# Engineering a nanobody against a Lysobacter DUF4242 domain-containing protein

The nanobody covered a surface of loops and helices on its target, a DUF4242 domain-containing protein from Lysobacter. This surface offered hydrophobic side chains, exposed backbone and several charges.

Target sequence: MPRYLIERAFAADLAIPAGGEGARDCARIASINGDSGVNWLHSYVSADRRRTFCIYDAPSPEAIRQAARRNGLPVASIIEISDLSPFFYF

Starting nanobody: QVQLVESGGGLVQAGGSLRLSCAASGSISGIVEMGWYRQAPGKERELVAAIISFVLKLYADSVKGRFTISRDNAKNTVYLQMNSLKPEDTAVYYCNFRVYDDDDDDDAIYDYWGKGTPVTVSS

Co-folded model of the target and the binder:
Amino acid sequence: MPRYLIERAFAADLAIPAGGEGARDCARIASINGDSGVNWLHSYVSADRRRTFCIYDAPSPEAIRQAARRNGLPVASIIEISDLSPFFYF
Amino acid sequence: QVQLVESGGGLVQAGGSLRLSCAASGSISGIVEMGWYRQAPGKERELVAAIISFVLKLYADSVKGRFTISRDNAKNTVYLQMNSLKPEDTAVYYCNFRVYDDDDDDDAIYDYWGKGTPVTVSS
């Protein structure tokens, strides 16, 4: 399954709750993504909380855009990616 | 046709609190975002707070720590708790629902707006 990097830009700062509330929020988003055939792997949040950079496995960029509409999440860009790490040479 | 009805606005002293409510009339499904915007005279409408992806909350810098957005999923209602109010918060407050409609092949997004509720914070 292809892997993608999704940049999202938000109109205001994300409020990221700590602990168990944050975990429940992530689980709900992951469940909606699963219903759309996309798999959320990991996300990074910018220091100003205005952008996220999300790693997904998905069948296509169109599947990611549909999942984002169903989730109410913005999409600034979608780039197909593959791994590059020091372990590749070992 | 879905209509949004705001309530809870009014006149309050600086340092006071108000709670705004917004409910949809009729049945509505596919709500993916609920938000509050405000517009002061002579200024552009600005985002105050939103709930996106059902659970993620966004706040404008000017209201963080003072305002709290929440929702009641069973009633399709969004709330804005406004504490430590300042004269600069004086505006007409509008609620907005964004709805994803998958009945269309084109995946349409619709915006619904309330008529607005005035908030005046006196010094």

Every structure here was computed, and every verdict on binding came from prediction rather than measurement. Numbering is sequential along each chain.

The binder's second hypervariable loop, CDR2, met three target segments: the loop from F10 to A15, the helix bearing D25, R28, I29 and I32, and the stretch from N71 to L73. CDR1 touched target G72, while CDR3 reached target R69 and R70. Each variant was built from, and compared with, the best design so far, called the incumbent.

1. On this prediction, S53H + Y59K weakened binding. In CDR2, S53 had hydrogen-bonded to target N71, while Y59 had formed a backbone hydrogen bond with target D13 and rested against A15. The variant could not be placed reliably. Crowding by histidine or loss of aromatic packing might have been responsible.

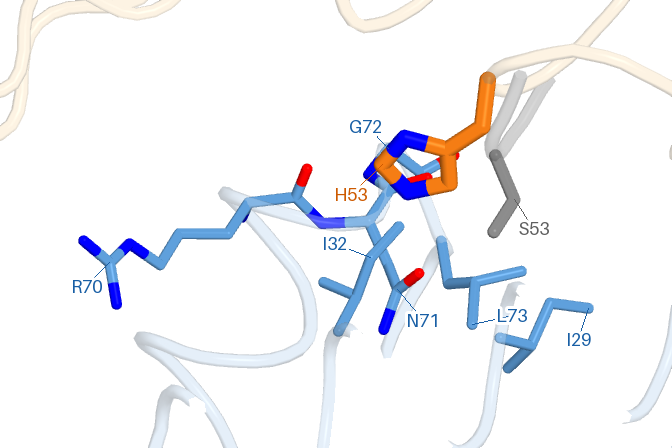
S53H, overlaid on the earlier pose, near target N71 and L73, with the old side chain gray, the new one orange and target residues blue. Here and below, any dashes link polar atoms that lie close in one sampled model; the text follows the consensus of the predictions, so the two can differ.

2. Adding L56T + D107Y was expected to make binding weaker. L56 in CDR2 had lain against target I29, and D107 in CDR3 had formed a salt bridge with target R69. No dependable complex emerged. The pair removed both hydrophobic surface and a complementary charge, so neither substitution could be blamed alone.

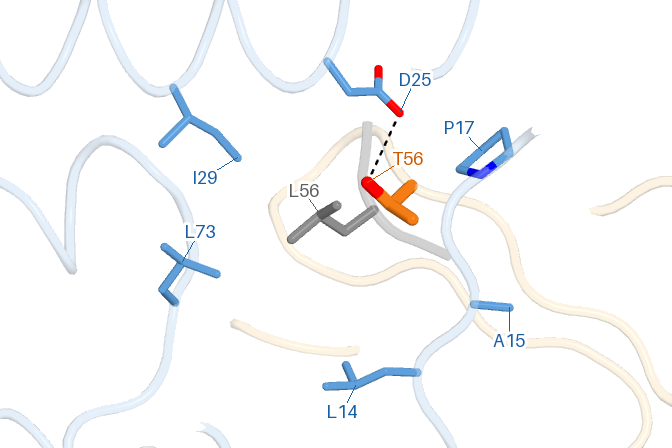
L56T beside target L14, I29 and L73.

3. Once L58K + Y59W was made, the binder was predicted to grip more loosely than the incumbent. Binder L58 had nestled among target F10, A12 and L14, with Y59 alongside. The new arrangement was uncertain, but a charge in that nonpolar patch was plausibly costly, and the larger tryptophan may have contributed.

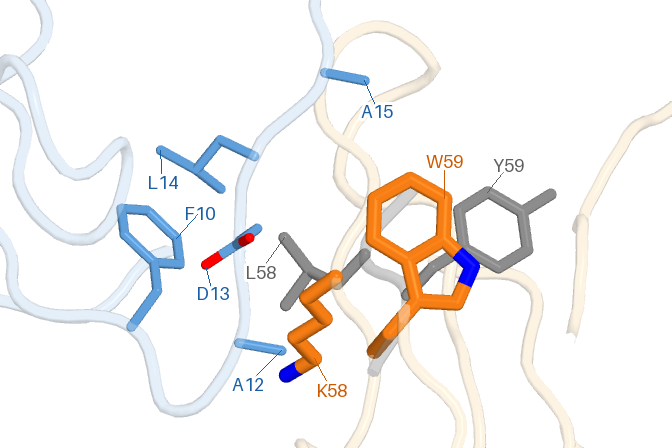
L58K + Y59W with target F10, A12, D13, L14 and A15.

4. S53Y alone gave weaker computed binding. The binder's serine had sat close enough to target N71 for a backbone-to-backbone hydrogen bond, and had also touched target L73. Tyrosine yielded no trustworthy placement. Together with the histidine variant, this suggested little room for a ring.

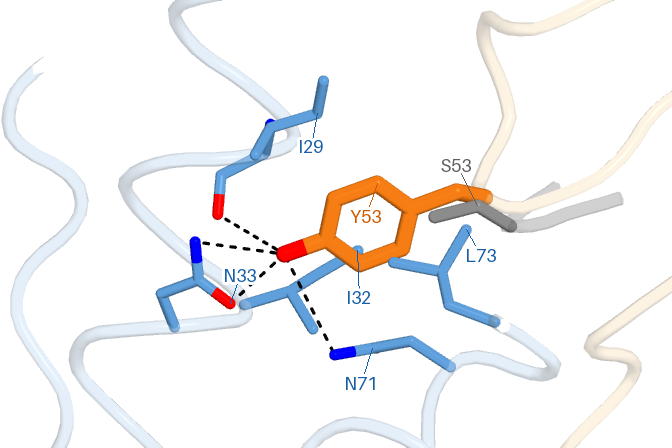
S53Y among target I29, I32, N71 and L73.

5. Introducing I52K + V55T was predicted to weaken binding. These CDR2 residues had contacted target F10 and D25, respectively, and the contacts of their replacements could not be established. Lysine may have been a poor substitute for a compact hydrophobic group beside the phenyl ring, although its effect was not isolated.

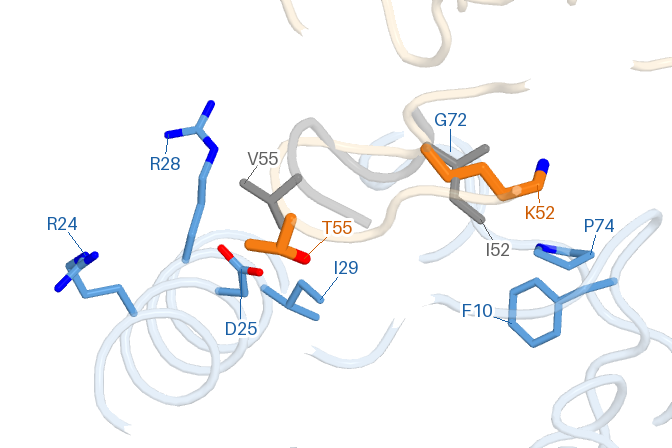
I52K + V55T, overlaid on the earlier pose, near target F10, D25 and I29.

6. With L56F + I109V in place, the modelled grip was looser than the incumbent's. Binder L56 had met target I29, and I109 in CDR3 had leaned on target R69. One side chain grew and the other shrank, so either could have spoiled the fit, but the model was too uncertain to show how.

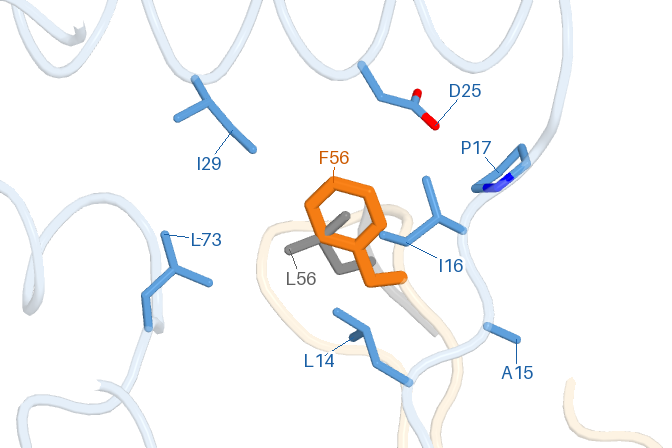
L56F near target L14, P17, I29 and L73.

7. By the calculation, V32A made binding weaker. This CDR1 valine had rested on target G72, and the alanine variant found no convincing orientation. Because glycine leaves its backbone exposed, a partner can approach closely, and alanine was perhaps too short to cover it.

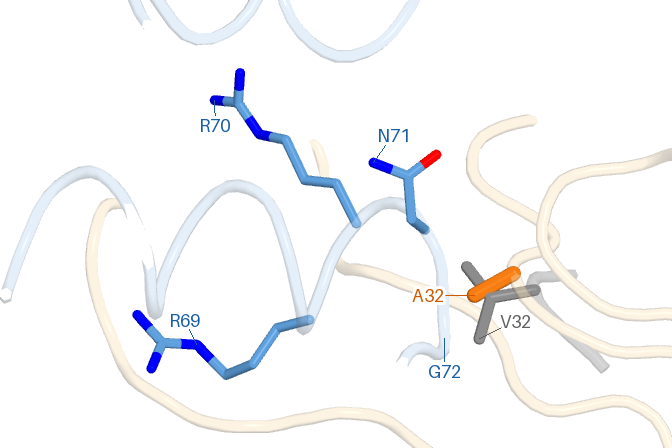
V32A facing target N71 and G72.

8. Adding F54N + L58G was expected to loosen binding. In CDR2, F54 had lain across target R28 and I32, while L58 had covered target F10, A12 and L14. No reliable structure resulted. Stripping the leucine from that patch was a plausible cause, though the pair left each contribution unresolved.

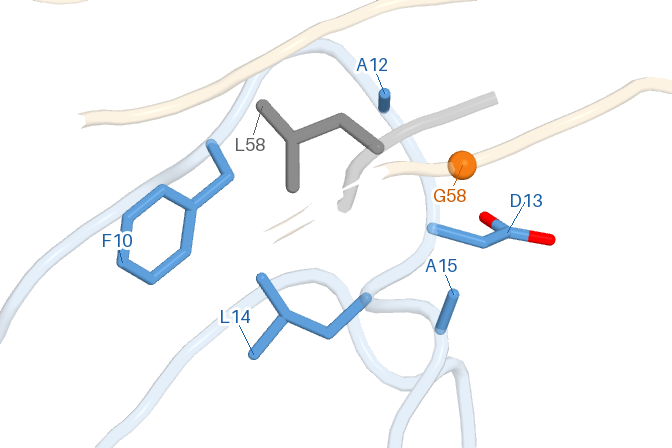
L58G opposite target F10, A12 and L14.

9. After I52S, the binder was predicted to hold the target less tightly than the incumbent did. The isoleucine had packed against target F10, whereas the serine variant had no well-defined position. Like the earlier lysine variant, this was consistent with a need for nonpolar bulk at binder position 52.

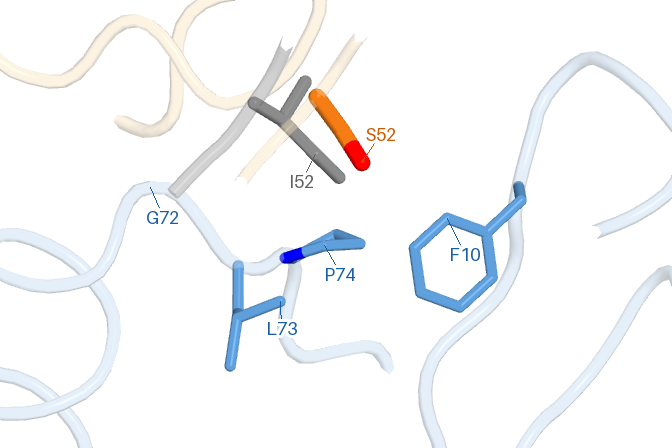
I52S near target F10, G72 and P74.

10. On this prediction, L56M weakened binding. The binder's leucine had contacted target I29, but methionine's contacts remained uncertain. Since methionine is hydrophobic and similar in size, leucine's branched shape probably mattered, an inference compatible with the threonine and phenylalanine variants.

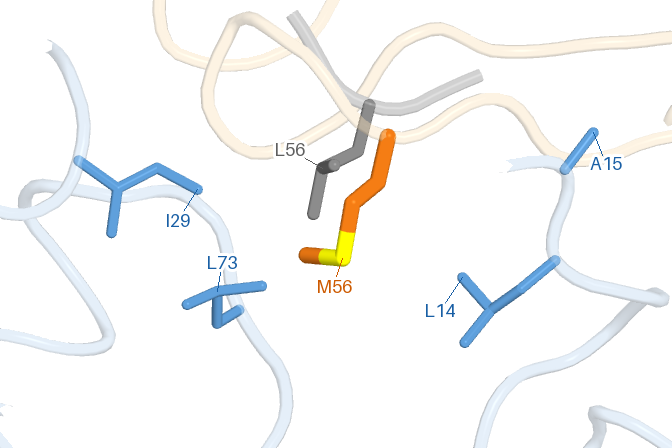
L56M with target L14, A15, I29 and L73.

11. Adding V32T was expected to make binding tighter. Threonine sat against target G72 just as valine had. It preserved the branched shape that alanine lacked and brought a hydroxyl near polar backbone, although no new hydrogen bond appeared to explain the gain. This variant became the incumbent.

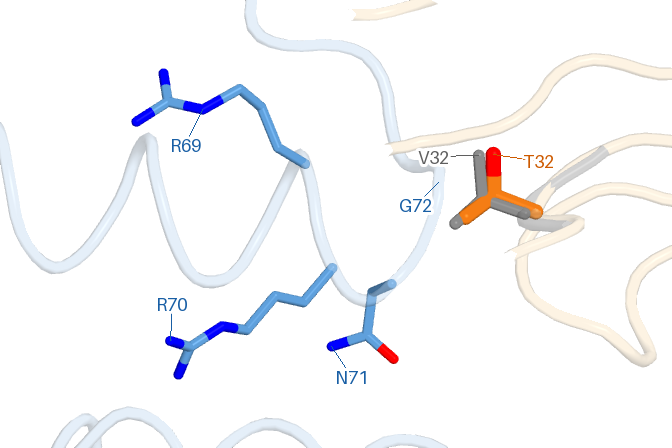
V32T facing target N71 and G72.

12. Once V55I was made, the predicted grip was looser than that of the new incumbent. Both valine and isoleucine contacted target D25 and I29, so the contacts did not explain the loss. The incumbent kept its valine.

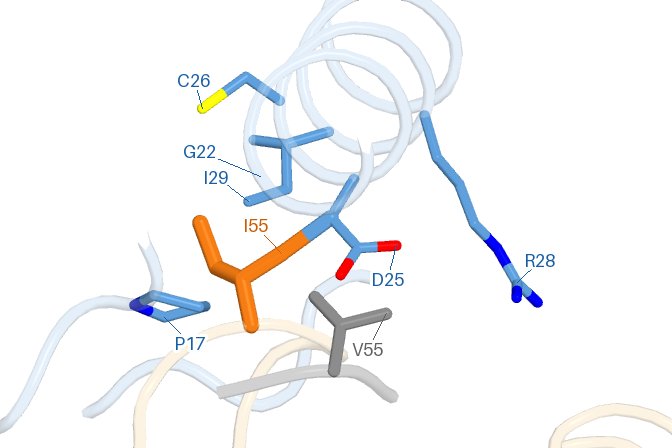
V55I beside target D25, R28 and I29.

13. L58Q + D107G gave weaker computed binding. Binder L58 had still occupied the patch at target F10, A12 and L14, whereas D107 only grazed target Q66 and R69 in this incumbent. The variant could not be positioned with confidence. Loss of leucine's packing seemed the likelier cause, though glycine could also have loosened CDR3.

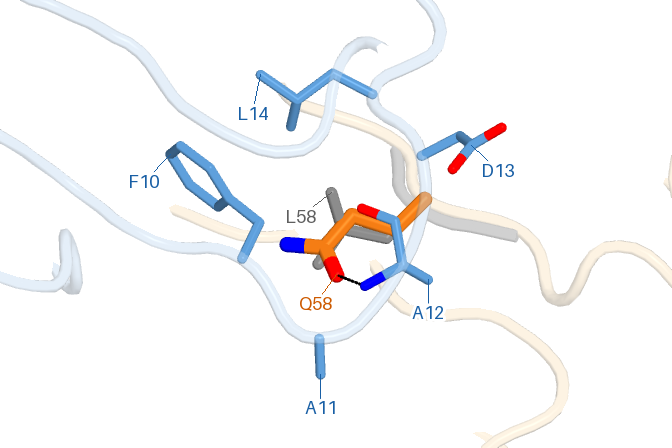
L58Q opposite target F10, A12 and L14.

14. Introducing F54G was predicted to tighten binding. Phenylalanine had pressed against target R28, I32 and N71, while glycine merely brushed R28. Binder I52 gained contact with target G72, and binder V55 with target R28. Binder S53 lost its backbone-to-backbone bond with target N71 and its contact with L73. Removing the ring may have let CDR2 settle into a better overall fit. F54G joined V32T in the incumbent.

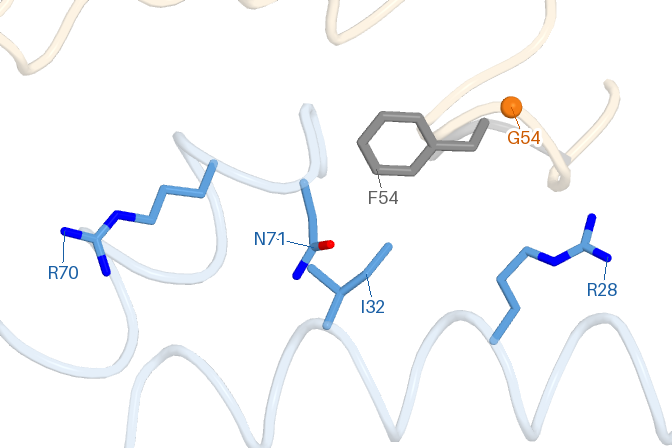
F54G near target R28, I32 and N71.

15. With T32D in place, the modelled grip was far looser than the incumbent's. Threonine had covered target G72, and aspartate left no credible bound arrangement. A carboxylate is costly to strip of water and can repel backbone carbonyls, which could explain why this site accepted a hydroxyl but not a negative charge.

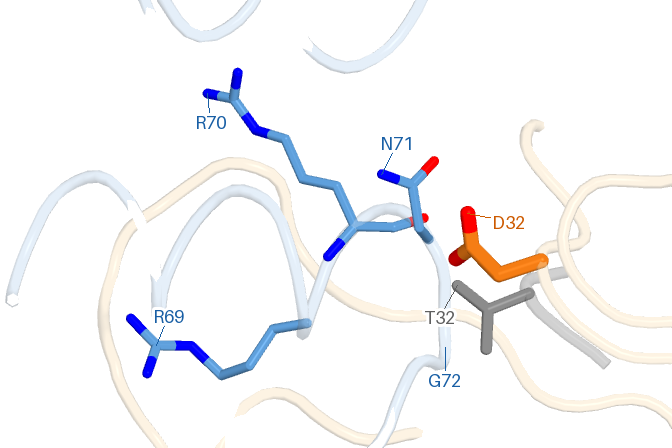
T32D facing target R69, R70, N71 and G72.

16. By the calculation, V55I + I109E made binding stronger. Binder I55 kept valine's contacts with target D25, R28 and I29. In CDR3, I109 no longer had a consistent partner, while E109 lightly touched target R69. Binder T32 also gained contact with target N71. Glutamate may have been attracted to the arginine, or G54 may have made room for the previously unfavorable isoleucine. Neither explanation was isolated, and both substitutions were kept.

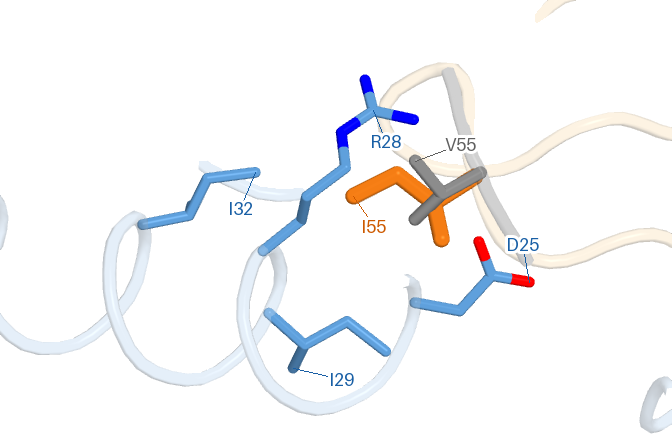
V55I beside target D25, R28, I29 and I32.

The best design carried V32T + F54G + V55I + I109E. Its predicted binding was far better than the starting nanobody's, although confidence in its modelled interface was only moderate.

Final sequence: QVQLVESGGGLVQAGGSLRLSCAASGSISGITEMGWYRQAPGKERELVAAIISGILKLYADSVKGRFTISRDNAKNTVYLQMNSLKPEDTAVYYCNFRVYDDDDDDDAEYDYWGKGTPVTVSS

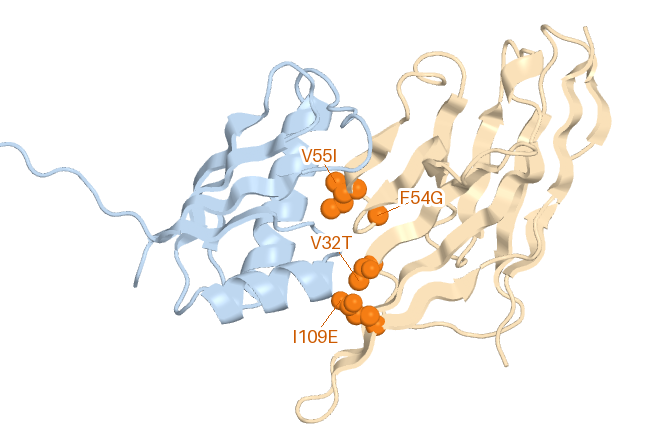
The final complex, with the target pale blue, the binder pale orange and side chains that differ from the start as orange spheres.

For this target, the predictions favored a hydrophobic CDR2 core: binder I52 against target F10 and G72, L56 against target L14 and I29, and L58 against target F10, A12 and L14. Small residues suited the positions between, with binder S53 bonding to the backbone of target N71 and glycine at 54. Binder position 55 met the target helix with valine or isoleucine, the latter favored only alongside G54 and E109. In CDR1, neutral, branched threonine fared best at position 32.

Polar contacts surrounded this core, though none was tested alone. Binder K57 and Y59 paired through their backbones with target A15 and D13. Binder K64 and D102 formed salt bridges with target D13 and R70, respectively, and binder Y100 and D107 hydrogen-bonded to target Q66.

On the binder, the predictions argued against alanine and especially aspartate at 32, polar residues at 52, rings at 53 and reshaping L56. Variants replacing L58 also fared worse, although each carried a second substitution.